Designing a minibinder against a DNA repair methyltransferase

The target is methylated-DNA--[protein]-cysteine S-methyltransferase from Spiribacter salinus, possibly one domain of it.

Target sequence: MPHIRIVDTPVSGSSERIQRDWQGPGGWMQLEGSPTALYRAHFSDRGPTPYSPAEPVPSPWHQADGWLDIALQGTALQRAVWQALTHIPFGSTISYSALARWVGRPTAVRAVASAVAANPLPVLLPCHRVIRHNGALGHYIAGTAVKRQLLECEHASDSEAS

Starting binder sequence, 87 residues: PSRAVLRLAFRFRQALQREFIRNFNRQDEQGDGGGVRLPDLDDPDFRQRHPELYQQYDEMPEEDRRELRRMMRQFRRFFRRMFRAAA

Structure prediction before any mutation:
Amino acid sequence: MPHIRIVDTPVSGSSERIQRDWQGPGGWMQLEGSPTALYRAHFSDRGPTPYSPAEPVPSPWHQADGWLDIALQGTALQRAVWQALTHIPFGSTISYSALARWVGRPTAVRAVASAVAANPLPVLLPCHRVIRHNGALGHYIAGTAVKRQLLECEHASDSEAS
Amino acid sequence: PSRAVLRLAFRFRQALQREFIRNFNRQDEQGDGGGVRLPDLDDPDFRQRHPELYQQYDEMPEEDRRELRRMMRQFRRFFRRMFRAAA
Repeated sequence: MPHIRIVDTPVSGSSERIQRDWQGPGGWMQLEGSPTALYRAHFSDRGPTPYSPAEPVPSPWHQADGWLDIALQGTALQRAVWQALTHIPFGSTISYSALARWVGRPTAVRAVASAVAANPLPVLLPCHRVIRHNGALGHYIAGTAVKRQLLECEHASDSEAS
Repeated sequence: PSRAVLRLAFRFRQALQREFIRNFNRQDEQGDGGGVRLPDLDDPDFRQRHPELYQQYDEMPEEDRRELRRMMRQFRRFFRRMFRAAA
């Protein structure tokens, strides 16, 4: 997976948008962005696939320095939550309440959960790694089965590496 | 930096992130702050928990170890800046 850098985007009514298919670890996704930064990703209607290592993110977003620029639009809370997602490593999970504490809003767990669900770039911003404190998965945009598959495969790979 | 340095630095970064998240989850469940400490390469407890990483690190040429330490210091500074609200 590439290193993620969140950049400010000058949001104008620009019509220049690029769409590409991408084979992600839990299924095919459609990526959308400008020539320089990704804006959104969503699972395609092909349905989920068996877990596999992700293919490289396609041009023009694959950069020689190994960074992937992502431009995000949202409230201050949403952007703080999405920034924090970039630091939840493969094979780890965090609870919604711990994430709320992390972003400085310990009493706003429901608003944090809404921000997690509004993630414009699932998989790349790993919202699937946020779960309930009791271990329950909660909802996921591609369904609970995809979330479970991603987490189980990440934990299996991480256990073999440790 | 060489590929070996980059790969090991990535593994150290992941180990650091994983331990921070685990400790942060633990504080949430217990409700007690106690301060979340970000381990570094000189932390003897961190070395004890990651023997395979430090075996690779100790086997590296001194120049590569110095470069890896510099990269990890930069990462820790960046990572600490993000936790201002959590402190």

The structures here are computer models, and every effect on binding is an estimate drawn from them that no experiment has yet tested.

The first variant carried a single mutation, D28E, in helix 1 of the binder. The calculation saw essentially no difference from the starting sequence, which therefore remained the parent sequence. The starting sequence had no reliable modeled pose, so there were no earlier contacts to compare. In the variant, E28 hydrogen-bonded to the target's S95 and S97 and lay against S97, A98 and H133. Glutamate keeps the negative charge of aspartate and adds length, so it is reasonable to infer that the swap was simply too conservative to matter much.

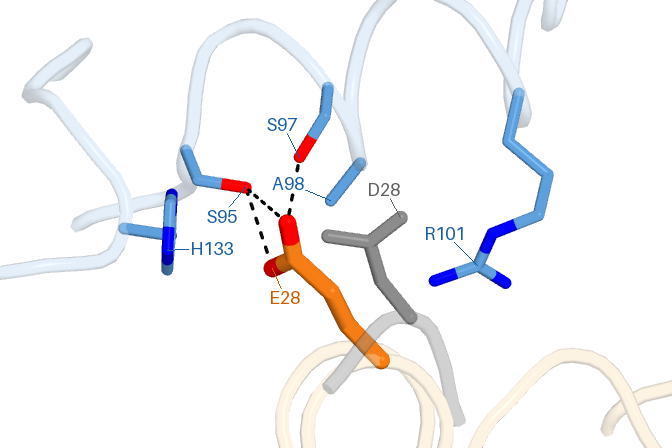
Close-up of D28E, with the old side chain in gray, the new one in orange and the target's S95, S97, A98, R101 and H133 in blue. Dashes in these pictures mark polar contacts in a single prediction; the text goes by what most predictions agree on, which may be fewer bonds.

The next variant combined I21T in helix 1, F78Y in helix 4 and A85E in the loop that follows helix 4. It was predicted to bind worse than the parent sequence, which stayed in place. Neither model placed these residues reliably against the target, so the contacts cannot explain the result. In chemical terms, all three mutations added polarity, and two of them did so at hydrophobic side chains. That may have cost the binder some greasy surface, but the three effects cannot be separated.

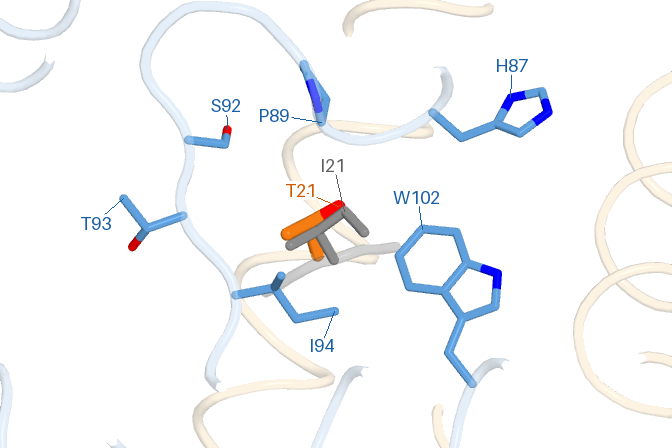
Close-up of I21T, with the target's H87, P89, S92, T93, I94 and W102.

Another triple variant brought together D28G in helix 1 and two loop mutations, F83Y and A85Y. It was neither favored nor disfavored by the calculation, and the parent sequence was kept. Again there was no dependable pose before or after. Glycine removes the whole side chain at position 28, while the two tyrosines add aromatic or polar character near the end of the chain. Any of these changes could have offset another, and the models give no way to tell.

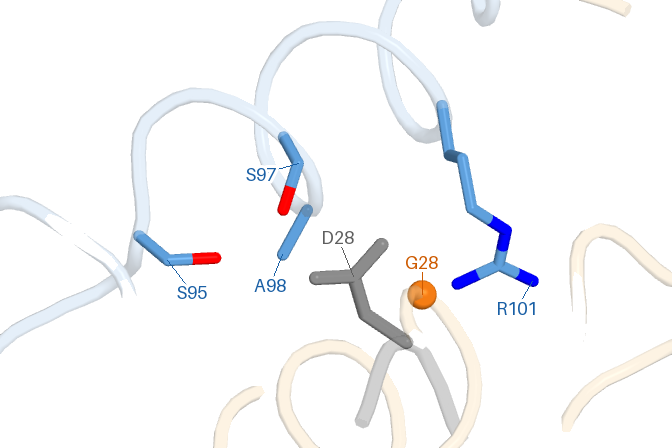
Close-up of D28G, with the target's S95, S97, A98 and R101.

Q17E, in helix 1, was then paired with A85G, in the loop after helix 4. This variant was predicted to bind better and became the new parent sequence. It also came with a pose that could be read. E17 hydrogen-bonded to the target's H87 and packed against both H87 and P89, while G85 formed a backbone-to-backbone hydrogen bond with W102. An acidic side chain is a sensible neighbor for a histidine, which may be part of the reason. Because the two mutations arrived together, neither can claim the gain alone.

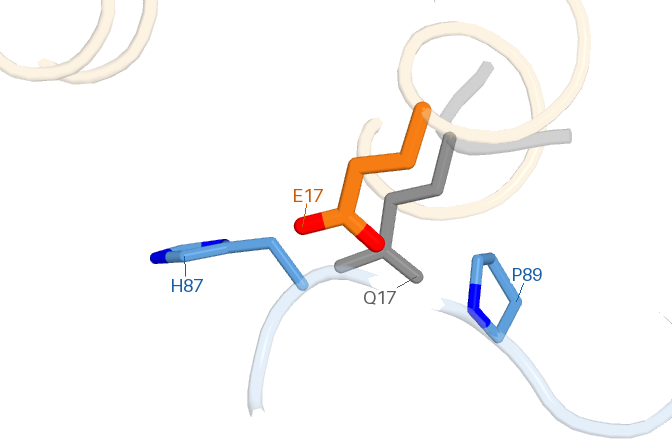
Close-up of Q17E, with the target's H87 and P89.

Two helix 1 mutations came next, E17R and D28E. The pair was disfavored by the calculation, so the parent sequence did not change. In that parent, E17 held H87 and P89 as just described. D28 hydrogen-bonded to S95, S97 and H133, rested on A98 and formed a salt bridge with the target's R101. The variant had no reliable pose, so none of these contacts could be confirmed in it. E17R reverses the charge beside H87, which is a likely source of trouble, whereas D28E preserves charge. Still, the pair was tested only as a pair.

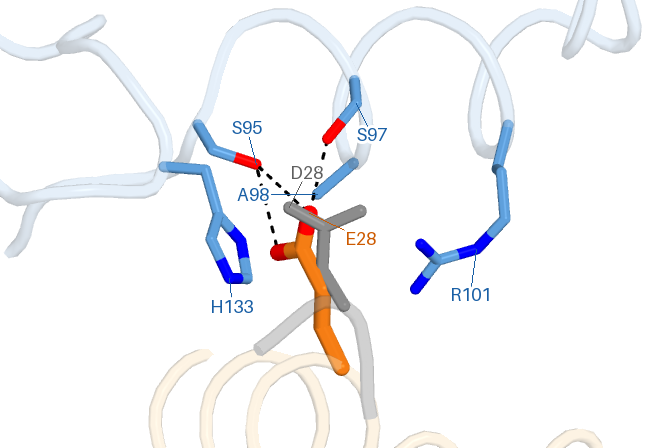
Close-up of D28E, with the target's S95, S97, A98, R101 and H133.

I21D was tried by itself, in helix 1. It was predicted to bind far worse, and the parent sequence stood. I21 had packed against the target's I88 and W102, a hydrophobic patch made of an aliphatic and an aromatic side chain. With aspartate there, the model no longer gave a trustworthy pose. The probable reason is that a charged group is poorly suited to a greasy surface that offers it nothing to pair with. As the only mutation present, I21D accounts for the whole predicted loss.

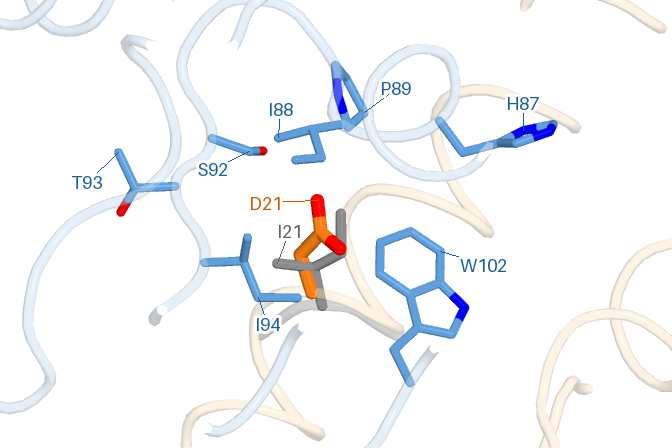
Close-up of I21D, laid onto the earlier design's pose, with the target's H87, I88, P89, S92, T93, I94 and W102.

The following variant joined D28T, in helix 1, to G33P, in the loop after it. The calculation favored it over the parent sequence, and it took over that role. The contacts changed in both directions. D28 had bonded to S95, S97 and H133, touched A98 and bridged to R101. T28 kept a hydrogen bond to R101 and packed on S97 and A98, giving up the salt bridge and the other polar contacts. P33 only grazed R101. Nearby, the backbone of G34 gained a hydrogen bond to R101 while that of F24 lost one. Fewer polar contacts do not obviously mean better binding, so the list leaves the improvement largely unexplained.

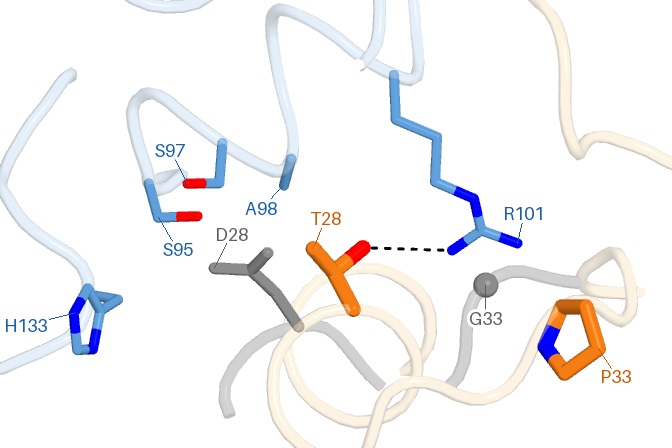
Close-up of D28T and G33P, with the target's S95, S97, A98, R101 and H133.

E29L, in helix 1, was combined with R84F, in the loop after helix 4. The double variant was predicted to bind far worse than the parent sequence, which was retained. E29 had made only a glancing contact with the target's H133, and L29 made none that lasted. R84 had contributed a backbone-to-backbone hydrogen bond with W102, which was missing once phenylalanine was there. The disturbance reached further: T28 no longer packed on S97, and F83 came away from A84 and H87. Both mutations replaced a charged residue with a hydrophobic one, but the models do not say which did more harm.

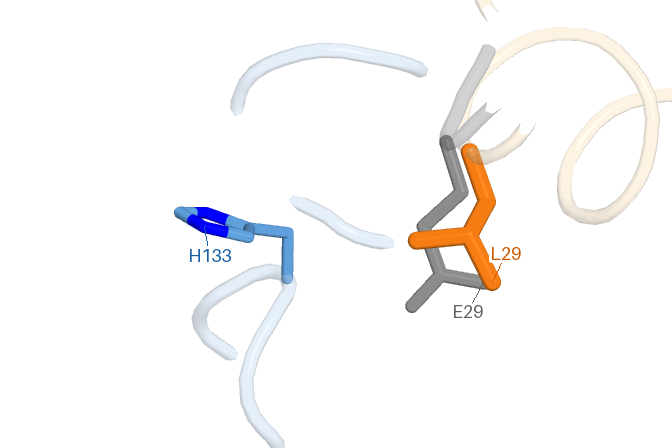
Close-up of E29L, with the target's H133.

Three mutations were then made at once: G34R and G35A in the loop after helix 1, and F78E in helix 4. This variant was predicted to bind better, and it replaced the parent sequence. The contacts do not show why. The backbone hydrogen bond from G34 to R101 was not seen with R34, the faint touch of G35 on R101 disappeared, and so did the light contact of F78 with Q83 and H87. T28 also lost its packing on S97. One possibility is that F78, barely used by the target, was better replaced by a charged residue that tolerates water, but that remains a guess within a group of three.

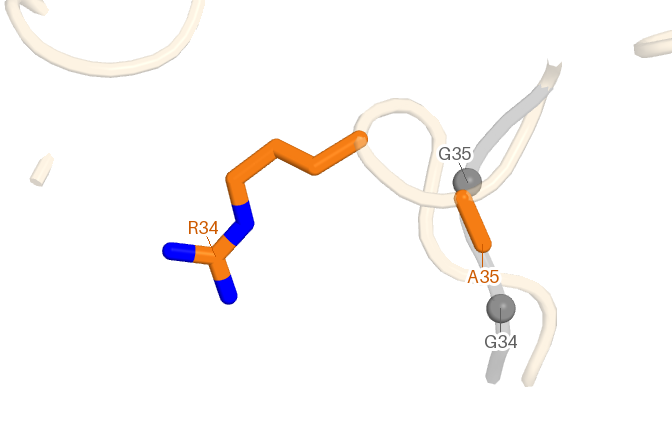
Close-up of G34R and G35A, with the old binder laid onto the new pose and no target residue near enough to be drawn.

The next variant held two neighboring changes in helix 1, F20V and I21L. It was disfavored by the calculation, leaving the parent sequence as it was. F20 had packed on the target's W102, and the smaller V20 had no steady contact. L21, by contrast, kept the I88 and W102 contacts of I21 and added P89 and I94. The loss of an aromatic side chain beside W102 is therefore the likelier weakness, although the two mutations were not tested apart.

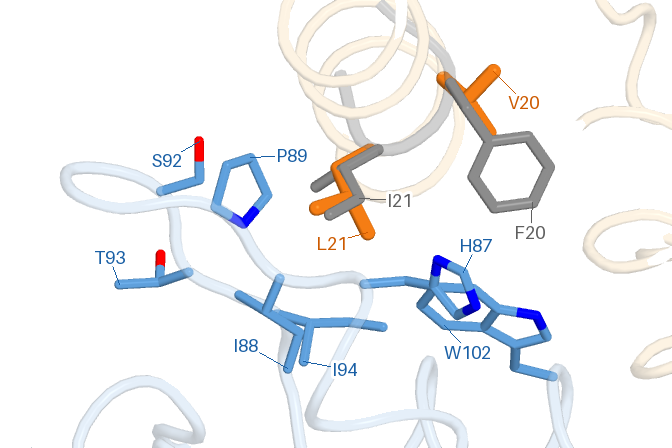
Close-up of I21L and F20V, with the target's H87, I88, P89, S92, T93, I94 and W102.

R13E, in helix 1, was tested together with F79R, in helix 4. The result was predicted to bind worse, and the parent sequence was kept. R13 had only brushed W67 and H87, and E13 touched nothing steadily. F79 had packed on H87 and W102, while R79 merely skimmed H87. E17 also lost its hydrogen bond to and packing on H87, and M82 lost Q83, though T28 regained S97. Exchanging an aromatic ring for a charged chain next to W102 plausibly hurt, but R13E may have contributed.

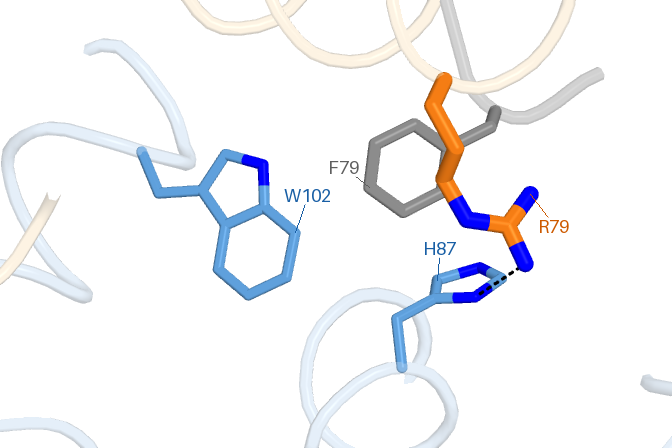
Close-up of F79R, with the target's H87 and W102.

A triple variant followed, with E17R and E29F in helix 1 and F79R in helix 4. It was predicted to bind far worse, so the parent sequence remained. In the parent, E17 bonded to H87 and packed on H87 and P89, the backbone of E29 hydrogen-bonded to R101, and F79 covered H87 and W102. The variant left no reliable pose in which to look for replacements. Two arginines had been placed around H87, one for an acid and one for an aromatic ring, and both exchanges probably suit that region poorly. The share of each mutation is unknown.

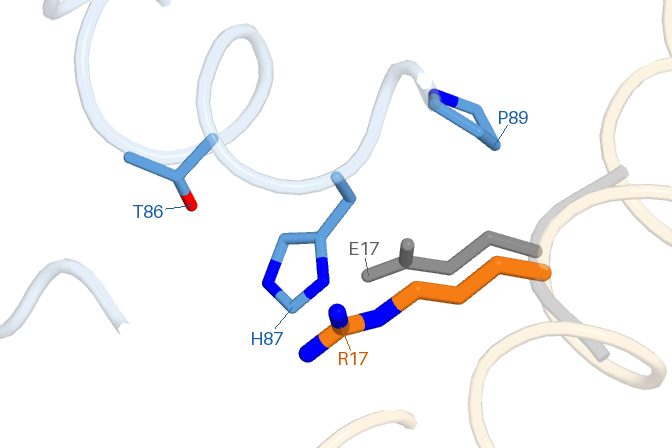
Close-up of E17R, with the target's T86, H87 and P89.

Milder substitutions at two of those positions, E17Q and F79I, made up the next variant. It too was disfavored by the calculation, and the parent sequence was unchanged. Q17 still hydrogen-bonded to H87 and packed on P89, but it no longer packed on H87. I79 lost the steady contacts that F79 had made with H87 and W102. Isoleucine is hydrophobic but smaller than phenylalanine and not aromatic, which may be why it failed to cover the same surface. The loss of charge at position 17 could also have played a part.

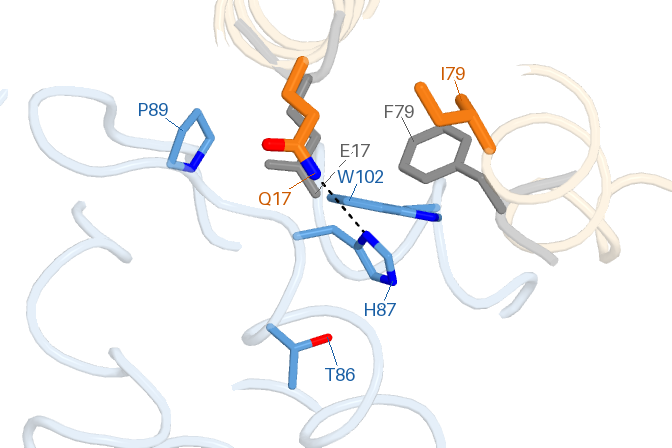
Close-up of E17Q and F79I, with the target's T86, H87, P89 and W102.

F10Y, in helix 1, was joined by G31D, in the loop after that helix. The calculation put this variant level with the parent sequence, which was carried forward. Y10 packed on the target's H3 just as F10 had, as expected when one aromatic ring replaces another. G31 lost a backbone hydrogen bond to R101 on becoming aspartate, while T28 gained packing on S97. These small shifts may have balanced out.

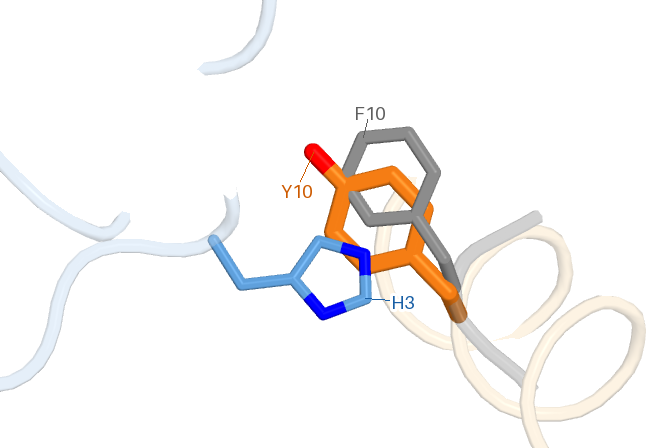
Close-up of F10Y, with the target's H3.

F24L, in helix 1, was tested alone. It was predicted to bind better, and it became the parent sequence. L24 packed on the same three target residues as F24 had: A98, R101 and W102. Around it, T28 gained packing on S97 and A86 gained packing on W102. A plausible reading is that the smaller leucine stays hydrophobic enough for this surface while letting its neighbors settle closer. With no other mutation present, the predicted gain belongs to F24L.

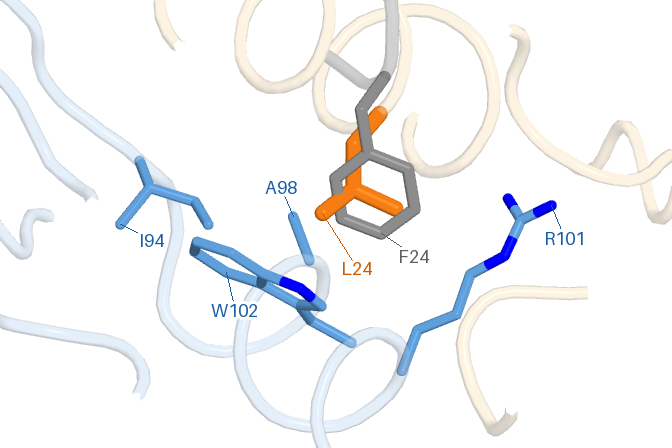
Close-up of F24L, with the target's I94, A98, R101 and W102.

Y57F, in helix 3, was also made alone. It had no appreciable effect in the calculation, and the parent sequence stayed. Neither Y57 nor F57 made a steady contact with the target. Removing one hydroxyl group away from the interface would be expected to matter little.

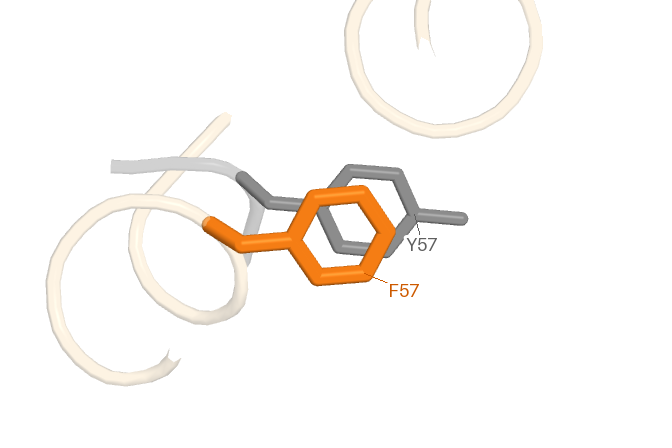
Close-up of Y57F, with no target residue near enough to be drawn.

The best design overall was therefore the variant completed by F24L, which also carried Q17E, A85G, D28T, G33P, G34R, G35A and F78E. It is predicted to bind far better than the starting sequence, with a confident modeled interface.

Final binder sequence: PSRAVLRLAFRFRQALEREFIRNLNRQTEQGDPRAVRLPDLDDPDFRQRHPELYQQYDEMPEEDRRELRRMMRQFRREFRRMFRGAA

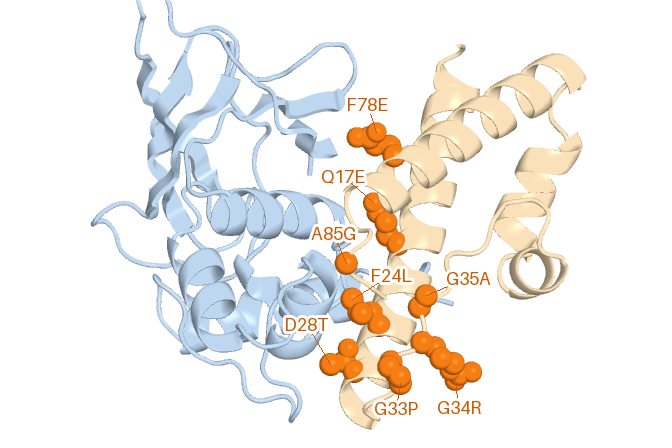
The whole final complex, with the target in pale blue, the binder in pale orange and the side chains that differ from the start shown as orange spheres.

What the predictions favor for this target is a hydrophobic core with selected polar contacts around it. In the final model, the binder's F20, I21, L24, F79, F83 and A86 all pack on the target's W102. Position 21 calls for an aliphatic side chain: aspartate alone was predicted to be very damaging, while leucine kept the contacts, albeit in a disfavored pair. Position 24 favors leucine over phenylalanine, the clearest gain from a single mutation. Positions 20 and 79 appear to want aromatic rings, since valine at 20 and arginine or isoleucine at 79 lost contacts or a reliable pose in disfavored variants, though always with other mutations present.

Near the target's H87 and P89, glutamate at position 17 is the favored choice. Arginine there appeared only in disfavored combinations, and glutamine in one. Beside it, R18 packs on P89, bonds to the backbone of F90 and forms a salt bridge with D158, while N25 bonds to the backbone of T93 and S95. Neither was ever varied, so their importance is inferred from contacts alone. At position 28, threonine is compatible with S97, A98 and R101, but its benefit was never separated from that of G33P.

The things to avoid are a charge in the hydrophobic patch at position 21 and, more tentatively, the loss of aromatic cover over H87 and W102. Away from steady contacts, changes such as Y57F are predicted to matter little.